# Fitting a minibinder to a strand edge and its neighboring helices

A binder at this site must satisfy the backbone hydrogen-bonding groups of a β-strand edge while fitting its side chains against helices that mix polar and nonpolar residues. The target is an NAD(P)-binding protein from leotiomyceta, and the binder has 66 residues.

Target sequence: MTPQQWWTDFVSCPLPLDEFDTDVKQEVNVKGTYILTHHFLKTFGSTGTLINLVSLGASMTAPGISSYSTSKLSVIKLSEYLDAEKPDLRVFTLHPGIVAATESKRGMVVDAFTPFAKDPGMLTGAVSLYLATPKAEYLRGGFMSVKWDVEEMEKHKDEIKEKKLLKLAFLDGKLGPEGHAW

Starting binder: MKIDETITIKSESMEEGVEKFFELVKEKGDRPIVIMDYKGENEIEVSFADSAEIDRKPIVINNWSN

A model of the two together, with the target as the first chain:
């Protein structure tokens, strides 16, 4: 059996809720973000505000969400790159909470979250408007959740900015030449 | 924010859909807030909204998955 045939057999295996064999979130979420970003920059230049909806699931390792989780993690990192490379553009990633799904062609992850879908959809709009204001500069390039208290966060904006909080990192990792002594 | 117009784009590929999305955004002129919601199967739902308090344009909110 060739490696390519093994991979085909593996992704086609009928395992319960294992996205390794049923869903190509990278084709939609990651490639789609690159395509959208390209056309955004072509249409508006390096200005404006781009808010990419993501998920706290990007920080989770749970059975059945590998493609979803890794694709959303990739969007978070891509948004950090875009923010760093286009200083006149403001880019944010936003977790919209767990909003009740409308009937759509959405994937299994949204359906599995239905019992937890208690967040009002208007929170996404309200937080998006906040992110578009100058008051949210301390959050640029970072991850935000609609469930977070903006007034409380603003009390900590210097720390968030100085320590680059709410961005991807290896938790407590020491990546410099001295390494980890613990 | 108040959504006052929603339009569905159907296409043969994601690339075509995104191209049509930005053509639509340009056609609508100075709408300050645009929401892109990918519905799967090369279908994009586009919503336009206004807010009196926004002075940085454009604002694009995009959702590629459910």
């Amino acid at each position: 059996m060739t490696p390519q045939q093994w991979w085909t057999d593996f992704v086609s295996c009928p395992l319960p809720l294992d996205e390794f064999d049923t869903d190509v979130k990278q084709e939609v979420n990651v490639k789609g973000t690159y395509i959208l970003t390209h056309h955004f920059l072509k249409t508006f230049g390096s200005t404006g505000t781009l808010i990419n909806l993501v998920s706290l699931g990007a920080s989770m390792t749970a059975p059945g969400i590998s493609s979803y989780s890794t694709s959303k993690l990739s969007v978070i990192k891509l948004s950090e790159y875009l923010d760093a490379e286009k200083p006149d553009l403001r880019v944010f990633t936003l977790h919209p909470g767990i909003v009740a799904a409308t009937e759509s062609k959405r994937g299994m992850v949204v359906d599995a979250f239905t019992p937890f879908a208690k967040d009002p959809g208007m929170l996404t709009g309200a937080v998006s408007l906040y992110l578009a204001t100058p008051k949210a500069e301390y959050l640029r390039g970072g991850f935000m959740s609609v469930k977070w208290d903006v007034e409380e966060m603003e009390k900590h904006k210097d720390e968030i900015k100085e320590k680059k909080l709410l961005k991807l990192a290896f938790l407590d990792g020491k990546l410099g030449p001295e390494g980890h002594a613990w | 924010m108040k959504i006052d117009e929603t339009i569905t784009i159907k296409s043969e590929s994601m690339e075509e859909g995104v191209e049509k999305f930005f053509e639509l955004v340009k056609e609508k002129g100075d709408r300050p807030i645009v929401i892109m919601d990918y519905k799967g199967e090369n279908e994009i739902e586009v919503s336009f909204a206004d807010s009196a308090e926004i002075d940085r344009k454009p604002i694009v909110i995009n959702n590629w998955s459910n």

All structures and binding outcomes here come from computation, not experiment. Each design mutates the reference, meaning the best binder so far.

## I61R+N62V

What follows from changing these neighbors on the binder's pairing strand?

Prediction: The modelled interface improves, and this design becomes the reference. R61 keeps isoleucine's contacts with target I51 and L53 and adds hydrogen bonds to S128 and the T124 backbone. V62 gives up asparagine's side-chain hydrogen bonds but retains the backbone pairing and contact with target L36. Valine plausibly suits this nonpolar strand position, though neither mutation is tested alone.

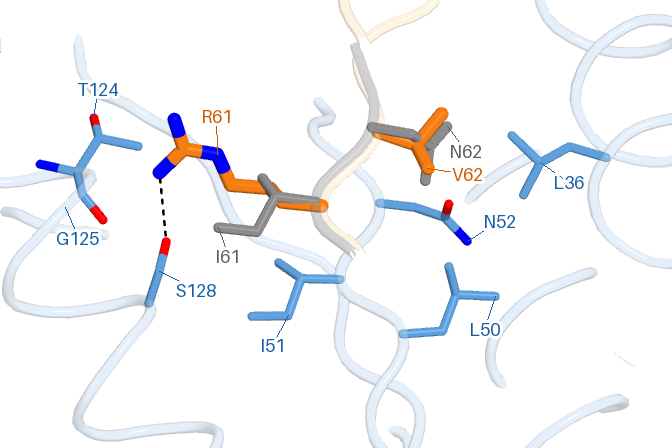
I61R+N62V near target L36, I51, T124 and S128, with old side chains gray, new ones orange and target residues blue. Only one of the repeated predictions is pictured each time, with dashes for its possible hydrogen bonds; the discussion ignores those that don't recur across predictions.

## E19T+F22E

Can the binder's helix take threonine and glutamate here?

Prediction: Predicted affinity falls sharply. In the reference, E19 touches target H39, while F22 nestles among L36, H39, F40, T43 and F44. The mutant cannot be placed reliably. Replacing a ring with a charge in this largely hydrophobic patch is the likely cause, although E19T may contribute.

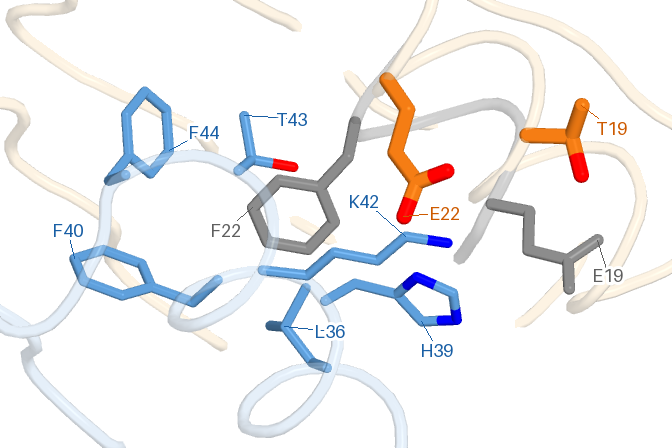
E19T+F22E beside target L36, H39, F40 and F44.

## M36E+W64A

What happens with glutamate in a binder strand and alanine in its tail?

Prediction: The design comes out far behind in the prediction, with no dependable bound structure. Binder M36 only grazes target L36, whereas W64 covers target V28, N29, G32, T33 and L36. Losing that broad ring probably matters, and the added charge may too.

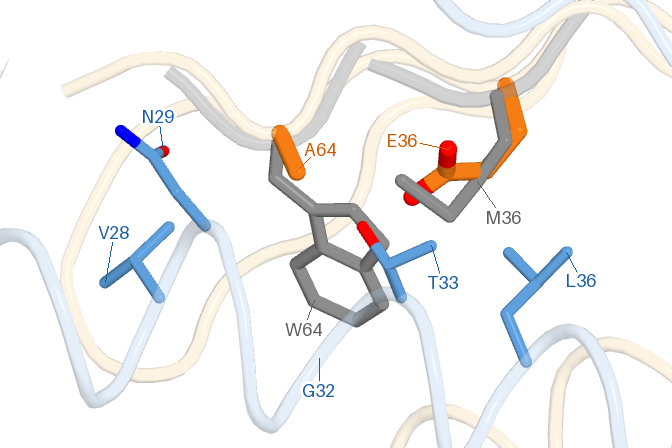
M36E+W64A near target V28, G32, T33 and L36.

## I59V+R61I

How does the binder fare with valine at 59 and isoleucine back at 61?

Prediction: Predicted affinity rises, and both mutations enter the reference. V59 touches target T49 and A132, as isoleucine does. I61 lies against target I51, L53 and S128 without arginine's hydrogen bonds, and binder W64 gains a hydrogen bond to target T33. Arginine thus looks dispensable, hinting that N62V supplies the earlier gain.

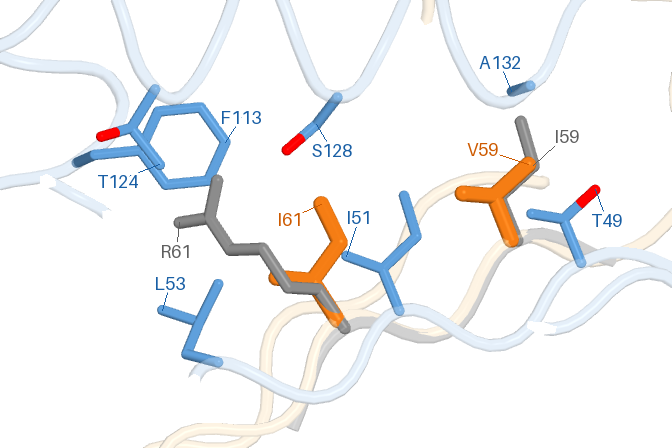
I59V+R61I with target T49, I51, L53, S128 and A132.

## E15L+V59Y

What do a helix leucine and a strand tyrosine bring?

Prediction: The pair is computed to be unfavorable. Binder residue 15 switches from target I35 to H39. Y59 keeps valine's partners and adds target I51 and S128, hydrogen-bonding to the latter's backbone. However, binder M14, V18 and S51 lose contacts, so local gains may come at the expense of the wider fit.

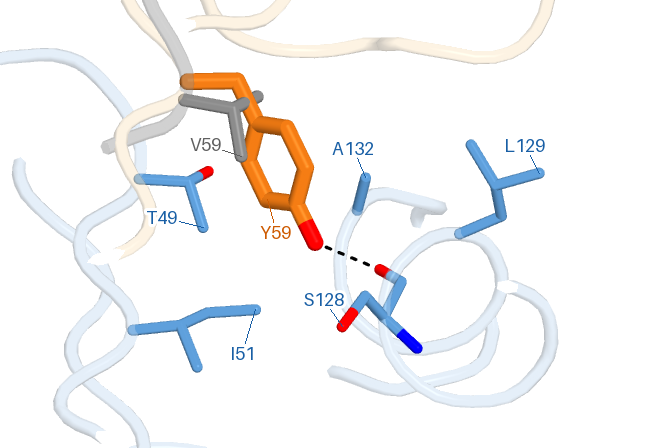
V59Y among target T49, I51, S128 and A132.

## S65G+N66I

Does the chemistry of the binder's tip matter?

Prediction: Predicted affinity is essentially unchanged, so the reference stays. S65 has no stable partner, and G65 only skims the target. Unlike the loosely engaged N66, I66 rests on target V24, K25, V28 and R106 and makes backbone hydrogen bonds to N29 and K72. Binder K26 loses target T43, and the new contacts yield no net benefit.

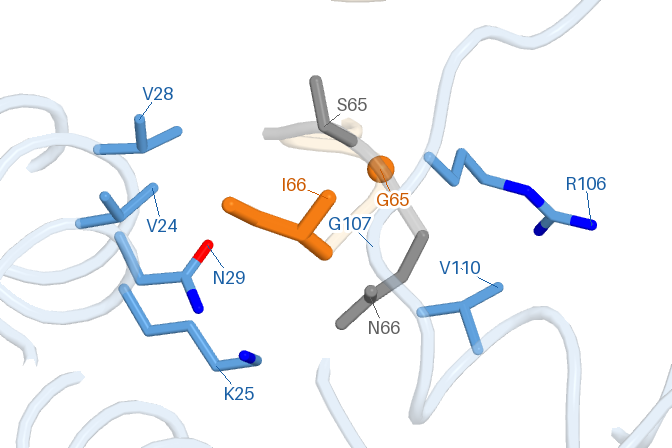
S65G+N66I near target V24, K25, V28 and R106.

## W64H+N66D

What about a smaller ring and an acidic tip?

Prediction: The modelled interface deteriorates. H64 reaches the same target residues as tryptophan but lacks its hydrogen bond to T33. D66, like asparagine, makes only glancing contacts. The missing bond and smaller ring surface may explain the decline, though the charge could share the blame.

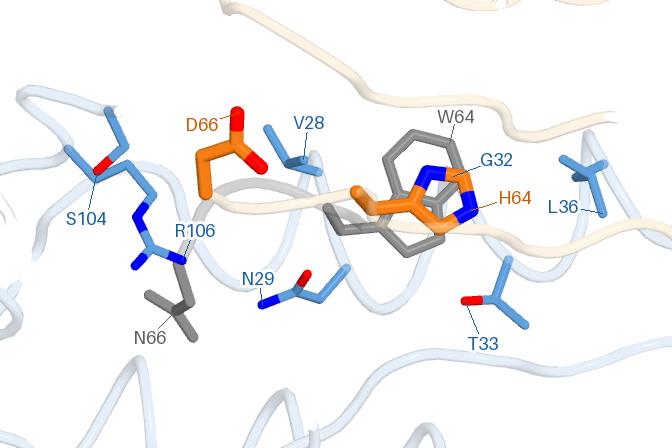
W64H+N66D with target V28, T33, L36 and R106.

## P58L+W64T

How do leucine and threonine fare at opposite ends of the pairing strand?

Prediction: Together they are predicted to be very harmful. L58 keeps proline's contact with target F44 and backbone bond to T49, losing G48. T64 retains only target V28 from tryptophan's footprint, again suggesting that a small side chain cannot cover this helix face.

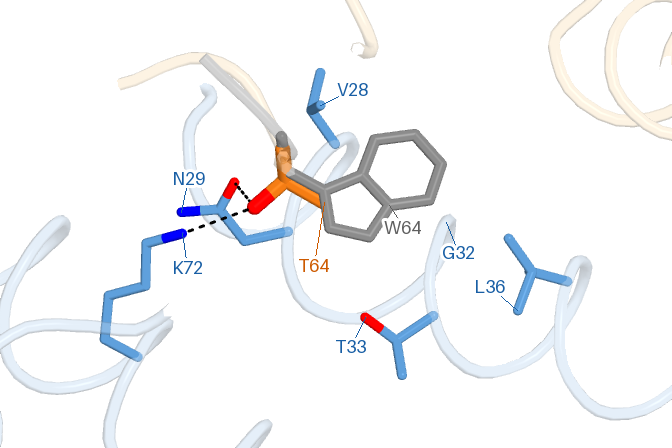
W64T facing target V28, G32, T33 and L36.

## P58K+V59K

Can adjacent lysines lead into the pairing strand?

Prediction: This design comes out behind in the prediction. The binder shifts: K58 merely brushes target G48, while K59 takes over proline's contact with target F44 and backbone bond to T49. Binder V60 moves from target F40 to T49 and A132, suggesting that the strand slips out of register.

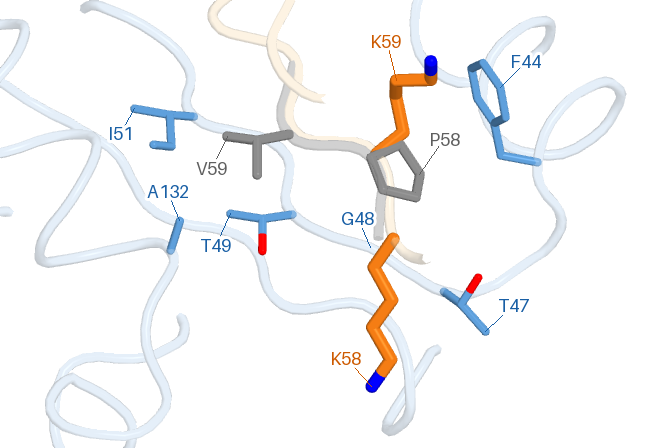
P58K+V59K near target F44, G48, T49 and A132.

## I35Q+V60Y

What results from glutamine and tyrosine in the binder's strands?

Prediction: Predicted affinity falls. Binder residue 35 has no lasting target contact in either form. Y60 preserves the backbone pairing and contact with target F40 but trades L50 for F44. Binder E19, V25 and S51 lose contacts, even as D55 gains a salt bridge to target R90. The ring may be too bulky, or Q35 may unsettle the binder's fold.

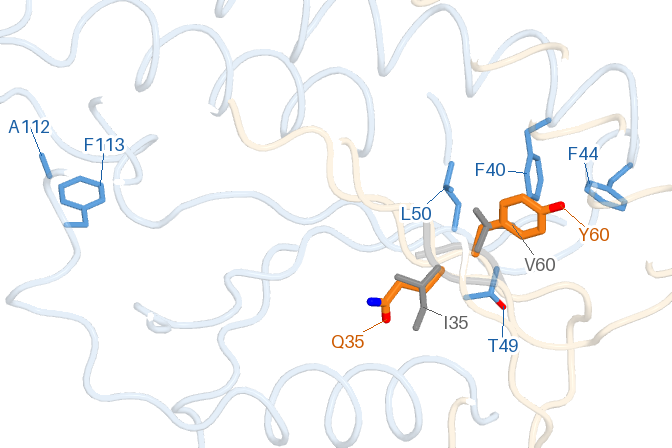
I35Q+V60Y with target F40, F44 and L50.

## Y38M+N66I

What if the terminal isoleucine comes with methionine at 38?

Prediction: The combination is computed to be unfavorable. Y38 rests against target V28, which M38 hardly reaches. I66 adds packing on target V28 and a backbone hydrogen bond to N29. Since N66I appears harmless alongside S65G, losing the tyrosine is the likelier cause.

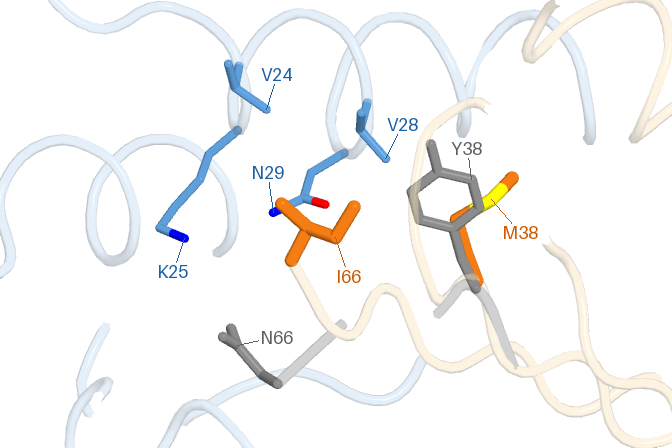
Y38M+N66I near target V24, K25, V28 and N29, with the old binder overlaid on the new pose.

## E53P+I61L

How does the binder respond to a loop proline and a strand leucine?

Prediction: The mutations are predicted to be harmless, but are not carried forward. Binder residue 53 stays peripheral, grazing target A132 instead of T133. L61 loses target S128 but keeps I51 and L53, probably the packing that matters most here.

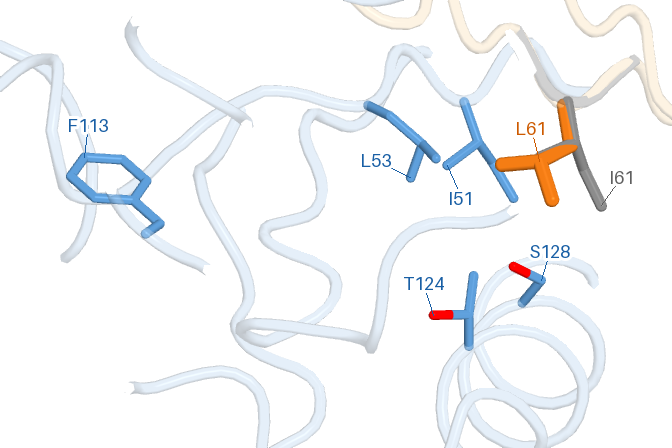
I61L beside target I51, L53 and S128.

## I54V+V60I

Does trading one branched side chain for another make a difference?

Prediction: The modelled interface holds level, and the reference stands. V54 settles on target A132, which I54 only brushes. I60 reproduces valine's backbone pairing and contacts with target F40 and L50, so there seems to be room for the extra carbon.

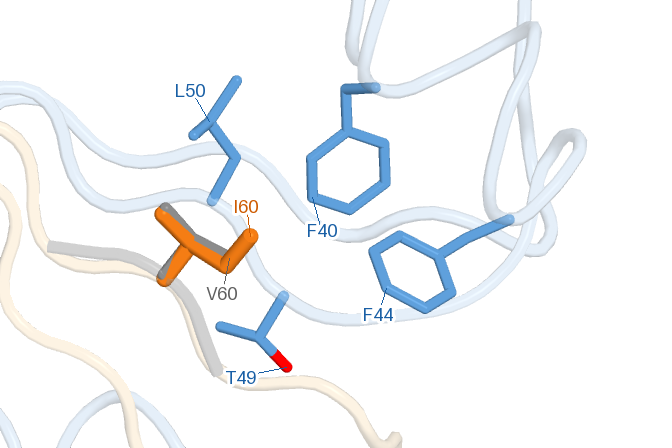
V60I with target F40, F44, T49 and L50.

## K26E+V62I

What comes of reversing a helix charge while enlarging residue 62?

Prediction: The design roughly ties in the prediction, leaving the reference in place. E26 touches target T43 as lysine does, suggesting that charge matters little there. I62 keeps valine's contact with target L36 and backbone bonds to I51 and L53.

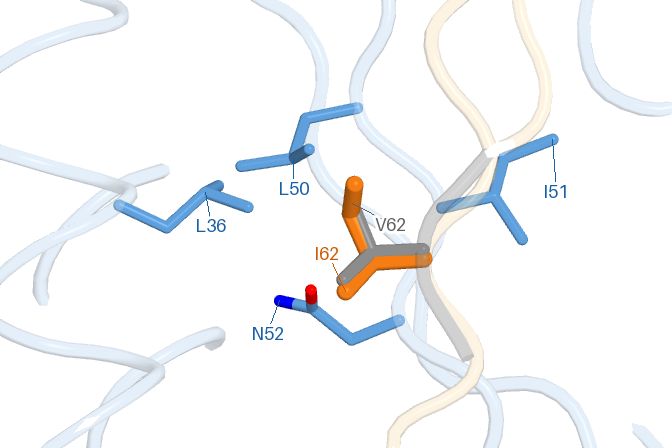
V62I near target L36, I51 and N52.

## E53Q+W64N

How do amide side chains serve in these binder loops?

Prediction: The pair is predicted to be harmful. Q53 packs against target L129, whereas E53 only skims T133. N64 reduces tryptophan's broad packing to faint contacts around target G32, which probably outweighs that addition.

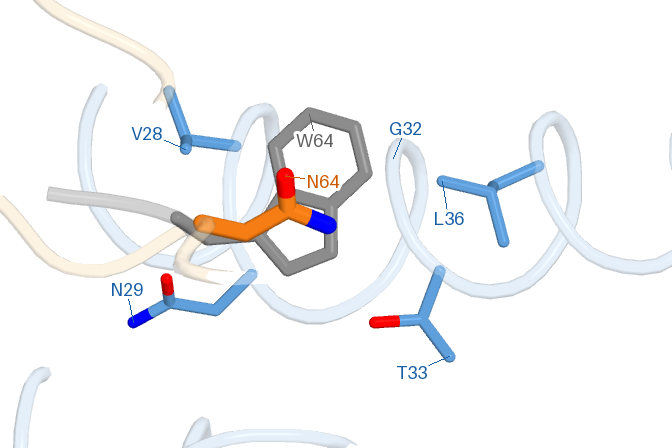
W64N facing target V28, N29, G32 and T33.

## What the target wants from a binder

The best design is the I59V+R61I reference, which differs from the start only by I59V+N62V and comes out far ahead of it in the prediction.

Final binder: MKIDETITIKSESMEEGVEKFFELVKEKGDRPIVIMDYKGENEIEVSFADSAEIDRKPVVIVNWSN

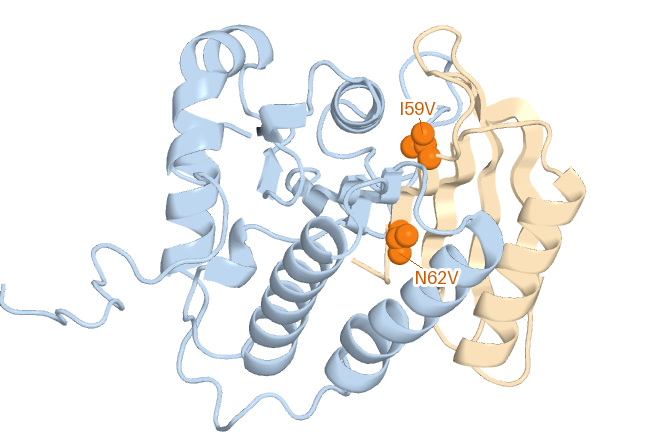
The final complex, with the target pale blue, the binder pale orange and side chains that differ from the start as orange spheres.

The predictions favor a binder strand whose backbone pairs with target T49, I51 and L53, with P58 leading into aliphatic side chains: valine at 59, valine or isoleucine at 60 and 62, and isoleucine or leucine at 61. They also favor aromatic residues along the target helix: F22 by target F40 and F44, Y38 on target V28, and W64 over target G32, where the absence of a side chain leaves room for a broad ring. Binder positions 26, 53, 54, 65 and 66 appear more tolerant.

Because the mutations come in pairs, these individual preferences remain inferences. The predictions argue against shrinking W64, replacing F22 with an acid, putting lysines at 58 and 59, or placing tyrosine at 59 or 60.